# Changing an antibody Fv against Trichuris glutaredoxin-1

The target is glutaredoxin-1 from Trichuris: MSDAMSFVKKLISSKKVVVFTKRSCPYCANVVKVLSFYDLPEDNFEVIDLEDRPDYDAIMGSLKELTGARTVPRVFINEKSIGGSTDLDKIHKSGELGRMLEDLGLTS

The starting Fv, with VH and VL each numbered sequentially: VH: EVKLQESGGGLVQPGGSLKLSCATSGFTFSSKRMYWVRQTPEKRLEWVAYINSNGSLKYYPDTVKGRFTISRDNAKNTLYLQMSRLKSEDTAMYYCARPEYPNVLVYWGQGTTVTVSS VL: DIVLTQSPSSLSASLGDTITITCHASQNIYDFLSWYQQKPGNIPKLLIYKASKLQTGVPSRFSGSGSGTGFTLTISSLQPEDIATYYCQQNLEIIGTFGGGTKLEIK

All structures and outcomes here are computed predictions, untested by experiment.

## VH arginine 33 to valine, VH asparagine 103 to isoleucine

Problem: How does this candidate compare in affinity with the starting design, our current lead?

Solution: It is predicted to fall far short. VH Arg33 hydrogen-bonds to the backbone of target Phe37 and Tyr38 and rests against Tyr38 and Asp39, while VH Asn103 touches Phe37. Valine's side chain cannot make those bonds, but the candidate has no reliable pose to confirm that explanation.

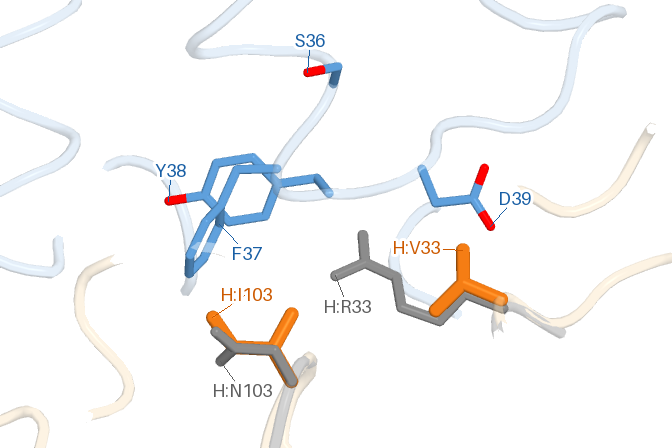
VH arginine 33 to valine and asparagine 103 to isoleucine are overlaid on the lead's pose, with old side chains gray, new ones orange and target Ser36 through Asp39 blue. Here and below, any dashes link polar atoms that lie close in one sampled model; some don't hold up in repeat predictions, and the text doesn't count them.

## VH serine 53 to glutamine, VH asparagine 54 to histidine

Problem: True or false: these changes boost affinity.

Solution: False; predicted affinity drops sharply. VH Ser53 hydrogen-bonds to target Asp39 through both backbone and side chain, and VH Asn54 grazes target Glu42. The candidate cannot be placed with confidence; glutamine may be too long to replace serine's bond.

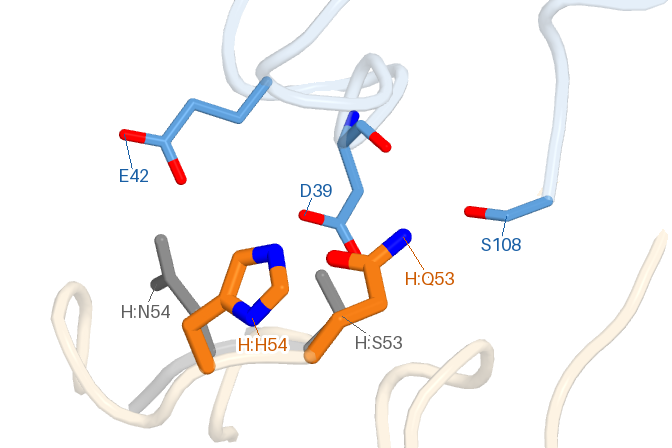
VH serine 53 to glutamine and asparagine 54 to histidine are overlaid near target Asp39 and Glu42.

## VH serine 31 to leucine, VH arginine 33 to tyrosine

Problem: Does this pair help or hurt?

Solution: It hurts badly in the model. VH Ser31 only brushes target Ser108, so losing the bonds from VH Arg33 seems the likelier cause, although the new contacts are unknown.

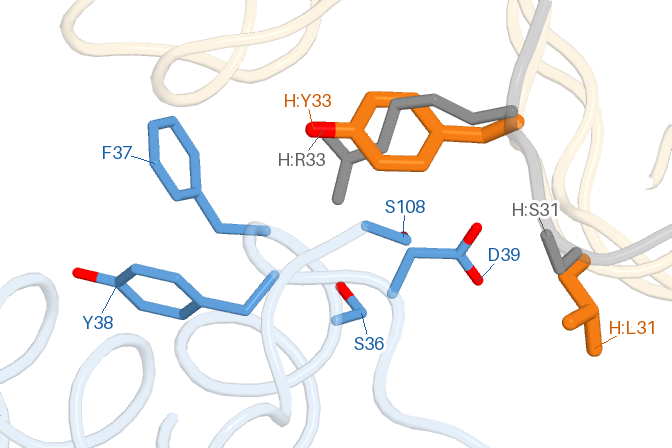
VH serine 31 to leucine and arginine 33 to tyrosine are overlaid near target Phe37, Asp39 and Ser108.

## VH lysine 32 to glutamate, VL tyrosine 30 to leucine

Problem: Would the Fv bind better or worse?

Solution: Neither; predicted binding is similar, so the lead stays. VH position 32 loses faint contacts with target Asp39 and Ser108, and VL position 30 moves from target Lys93 to Ser94. The pose shifts, and gains may offset losses: VH Arg33, for example, gains a salt bridge to target Asp39 but lets go of Tyr38.

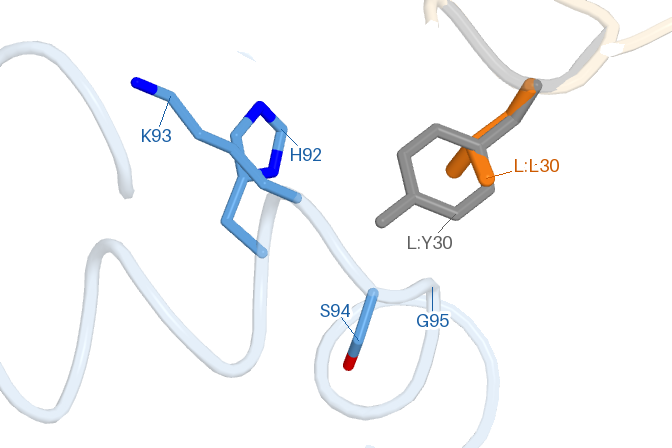
VL tyrosine 30 to leucine appears near target Lys93 and Ser94, with the old binder overlaid on the new pose.

## VH arginine 33 to histidine, VL tyrosine 30 to tryptophan

Problem: Would this candidate outcompete the current lead?

Solution: No, it is expected to lose heavily. Histidine may not reach the target backbone as arginine does, and tryptophan adds bulk where VL Tyr30 meets target Lys93. Without a dependable pose, either could be responsible.

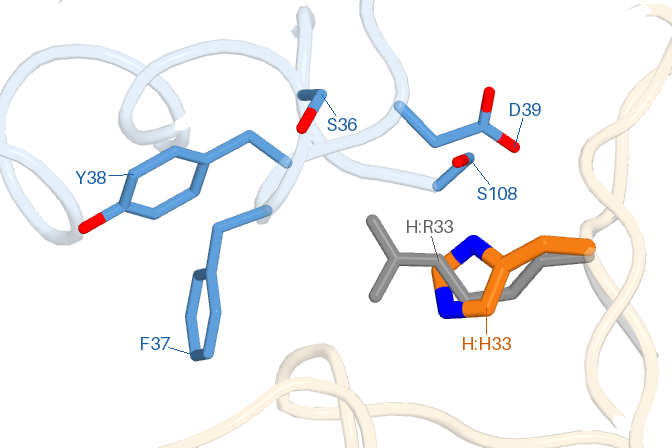
VH arginine 33 to histidine is overlaid near target Ser36 through Asp39.

## VH arginine 33 to alanine, VH proline 102 to leucine

Problem: How does this candidate's affinity measure up against the lead's?

Solution: It is computed to be far lower, with no settled pose. VH Arg33 and Pro102 both engage target Phe37 and Tyr38, so one patch is disturbed twice. Proline's rigid ring may also help shape its loop.

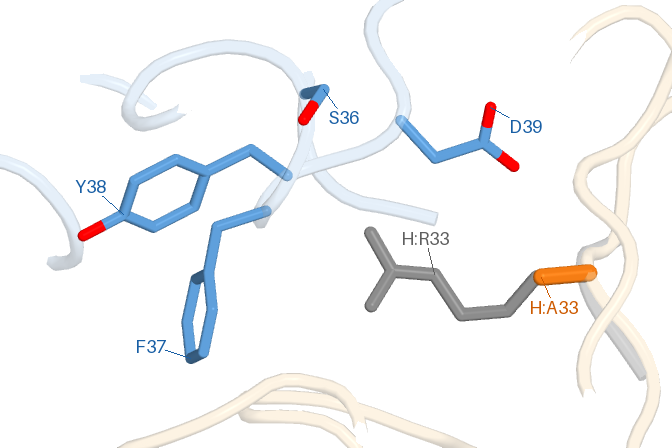
VH arginine 33 to alanine is overlaid near target Ser36 through Asp39.

## VH arginine 33 to leucine, VH proline 102 to serine

Problem: True or false: this pair raises affinity.

Solution: False; modelled affinity falls steeply. Leucine lacks arginine's polar tip, and serine offers target Phe37 and Tyr38 less nonpolar surface than proline. Either may matter, but the candidate's placement is uncertain.

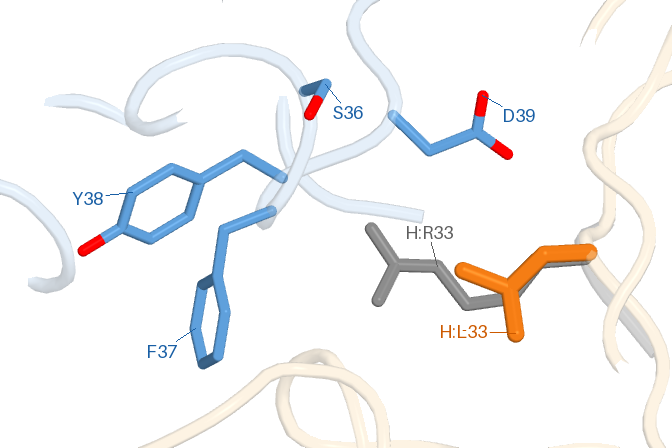
VH arginine 33 to leucine is overlaid near target Ser36 through Asp39.

## VL glutamine 55 to histidine, VL isoleucine 94 to leucine

Problem: Do these changes help or hurt?

Solution: They hurt predicted binding. VL Gln55 has no consistent target contact, whereas VL Ile94 lies against target Phe37. Leucine's different branching may fit that ring less well, though no trustworthy pose shows it.

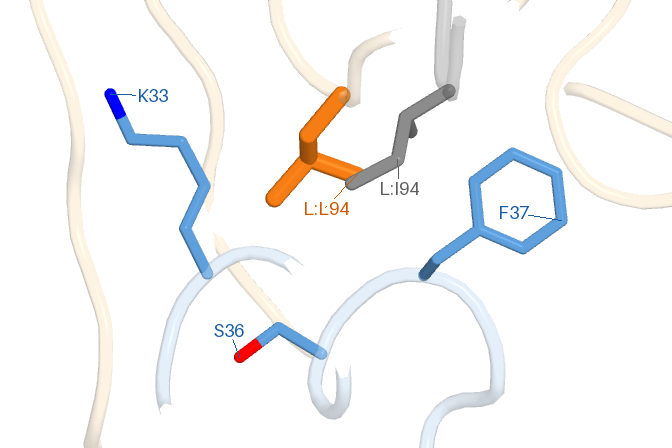
VL isoleucine 94 to leucine appears beside target Lys33, Ser36 and Phe37.

## VL glutamate 93 to tyrosine, VL isoleucine 95 to aspartate

Problem: Is binding better or worse after these changes?

Solution: Better, by prediction, and this becomes the current lead. VL Glu93 only skims target Phe37, whereas VL Tyr93 nestles against target Val34, Asp89 and His92 and hydrogen-bonds to Asp89. VL Ile95 has no steady partner, whereas VL Asp95 forms a salt bridge with target Lys33. Both changes plausibly contribute.

Elsewhere, VH Arg33 gains a salt bridge to target Asp39, VH Tyr50 bonds to the backbone of target Ser36, and VH Leu57 meets target Val32, while VH Pro102 loses target Tyr38.

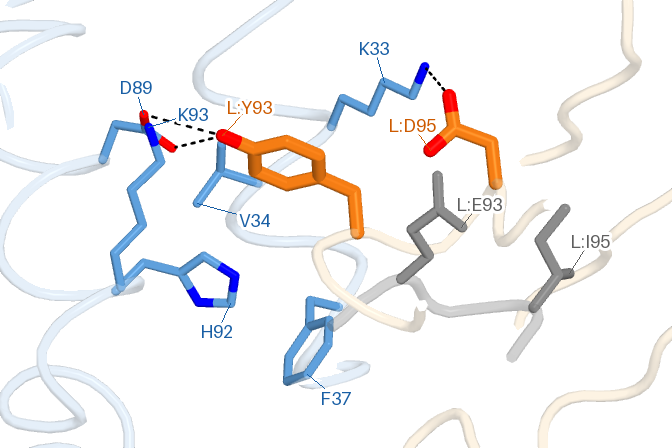
VL glutamate 93 to tyrosine and isoleucine 95 to aspartate appear with target Lys33, Val34, Asp89 and His92.

## VH arginine 33 to lysine, VL leucine 92 to glycine

Problem: Would this candidate beat the current lead to the target?

Solution: No, it is predicted to lose by a wide margin, and its pose is unresolved. Lysine keeps the charge facing target Asp39 but probably cannot copy arginine's bonds to the backbone of Ser36, Phe37 and Tyr38. VL Leu92 touches target Lys93 and bonds through its backbone to target His92; glycine could loosen both contacts.

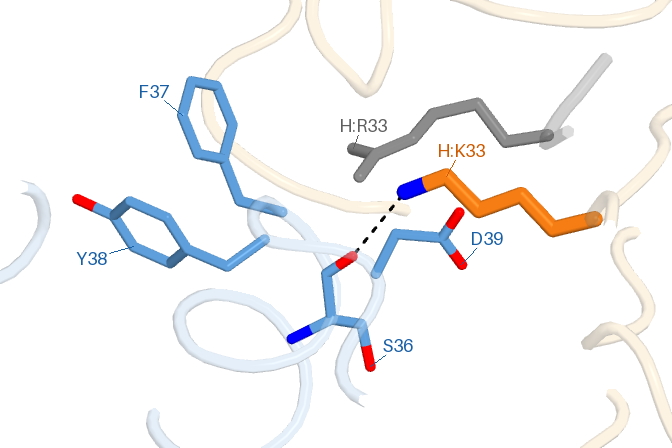
VH arginine 33 to lysine appears beside target Ser36 through Asp39.

## VH lysine 32 to arginine, VL tyrosine 93 to glycine

Problem: Where does this candidate's affinity stand against the lead's?

Solution: Far below it, in the model. VH Lys32 hardly reaches target Asp39, while glycine removes the whole VL ring that meets target Val34, Asp89 and His92. That loss is the stronger suspect, though no firm pose emerges.

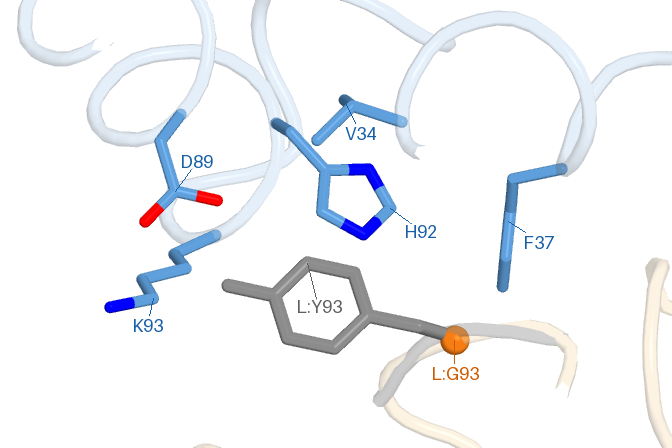
VL tyrosine 93 to glycine is overlaid near target Val34, Asp89 and His92.

## VL tyrosine 30 to tryptophan, VL phenylalanine 32 to valine

Problem: True or false: these changes strengthen binding.

Solution: False; computed binding is much weaker. In the lead, VL Tyr30 leans on target Lys93 and VL Phe32 on target Phe37. Enlarging one ring and removing the other may spoil the fit, but the new arrangement is unclear.

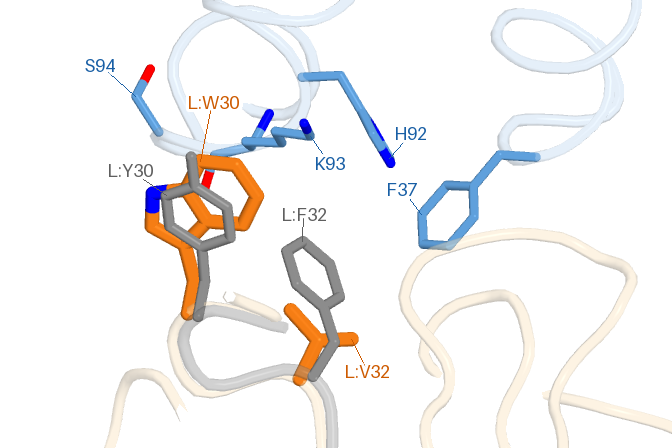
VL tyrosine 30 to tryptophan and phenylalanine 32 to valine are overlaid near target Phe37, His92 and Lys93.

## VH asparagine 54 to arginine, VH proline 102 to isoleucine

Problem: Is this pair a help or a hindrance?

Solution: A hindrance to predicted binding. VH Arg54 trades asparagine's hydrogen bond to target Glu42 for packing there, a salt bridge to Asp39 and a bond to the Leu40 backbone. VH Ile102 keeps proline's contact with target Phe37 and adds Tyr38. VH Asn103 loses its bond to the target's Phe37 backbone, but given the apparent gains, the contacts do not readily explain the decline.

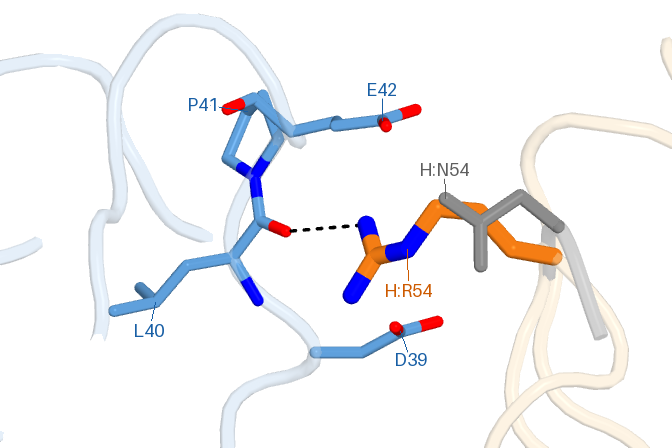
VH asparagine 54 to arginine appears beside target Asp39 through Glu42.

## VH tyrosine 59 to arginine, VL tyrosine 93 to phenylalanine

Problem: Would this Fv bind better or worse?

Solution: Worse, the model suggests. VH Tyr59 rests on target Lys33, where arginine would bring like charges together. Phenylalanine lacks the hydroxyl with which VL Tyr93 can bond to target Asp89. Both explanations are inferences, since the pose is unreliable.

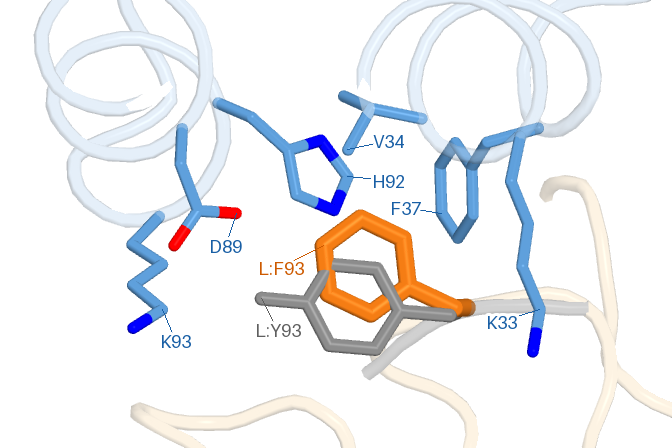
VL tyrosine 93 to phenylalanine is overlaid near target Val34, Asp89 and His92.

## VH tyrosine 59 to tryptophan, VL tyrosine 30 to asparagine

Problem: Would this candidate outcompete the current lead?

Solution: Yes, by a large predicted margin, and it takes the lead. VH Trp59 keeps tyrosine's contact with target Lys33, extends to Val32 and hydrogen-bonds to Ser36. VL Asn30 replaces packing against target Lys93 with a hydrogen bond to its backbone. VL Ile94 also reaches target Ser36, while VH Arg33 and Asn103 lose bonds to the backbone of target Tyr38 and Phe37, respectively. Neither change can be credited alone.

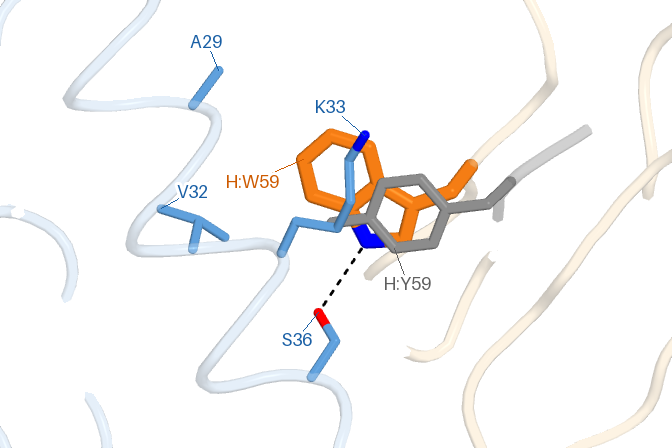
VH tyrosine 59 to tryptophan appears beside target Val32, Lys33 and Ser36.

## VH arginine 33 to alanine, VH tryptophan 59 to tyrosine

Problem: How does this candidate compare in affinity with the current lead?

Solution: It is predicted to outperform the lead, and replaces it. VH Ala33 gives up arginine's salt bridge to target Asp39 and bonds to the Ser36 and Phe37 backbone, but still touches Asp39 and bonds to it through its own backbone. VH Tyr59 retains only target Lys33. Meanwhile, VH Ser53 gains a backbone bond to target Asp39, VH Pro102 regains target Tyr38, and VL Phe32 meets target His92.

Perhaps alanine lets the loops settle closer. Its poor showing earlier comes with VH Leu102 and without the VL changes, so context probably matters.

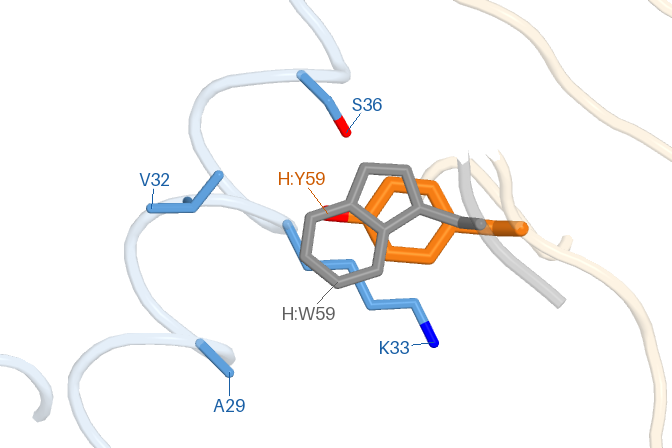
VH tryptophan 59 to tyrosine appears beside target Val32, Lys33 and Ser36.

## What this target wants from a binder

That last candidate is the best overall, predicted to bind far better than the start, with a confidently modelled interface: VH: EVKLQESGGGLVQPGGSLKLSCATSGFTFSSKAMYWVRQTPEKRLEWVAYINSNGSLKYYPDTVKGRFTISRDNAKNTLYLQMSRLKSEDTAMYYCARPEYPNVLVYWGQGTTVTVSS VL: DIVLTQSPSSLSASLGDTITITCHASQNINDFLSWYQQKPGNIPKLLIYKASKLQTGVPSRFSGSGSGTGFTLTISSLQPEDIATYYCQQNLYIDGTFGGGTKLEIK

It carries VH arginine 33 to alanine, VL tyrosine 30 to asparagine, VL glutamate 93 to tyrosine and VL isoleucine 95 to aspartate.

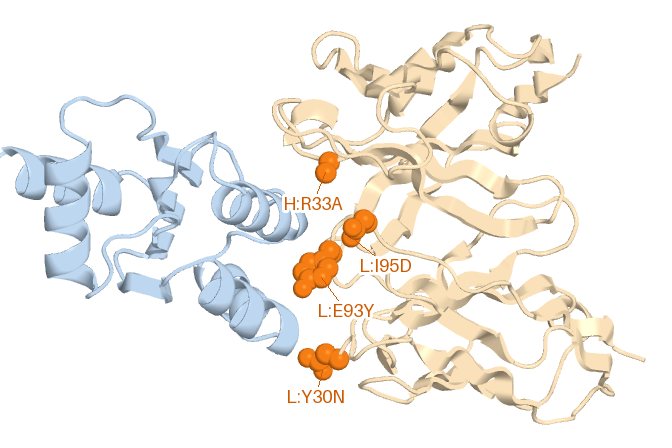
The final complex shows the target in pale blue, the binder in pale orange and side chains that differ from the start as orange spheres.

Along the target's helices, the predictions favor tyrosine at VL 93 to pack and bond at target Asp89, an acid at VL 95 opposite target Lys33, and a small amide at VL 30 for the backbone of target Lys93 and Ser94. At VH 59, also facing target Lys33, either tyrosine or tryptophan serves. Around target Phe37, they favor keeping the nonpolar VH Pro102, VL Phe32 and VL Ile94.

At target Asp39, they favor hydrogen bonds from VH Ser53 and the backbone of VH Ala33. Replacing VH Arg33 pays only in the candidate that already has the three VL changes.

The predictions discourage glycine at VL 92 or 93, tryptophan at VL 30, larger residues at VH 53 and 54, arginine at VH 59 and replacing VH Pro102. Since every change comes paired with another, each of these preferences remains an inference.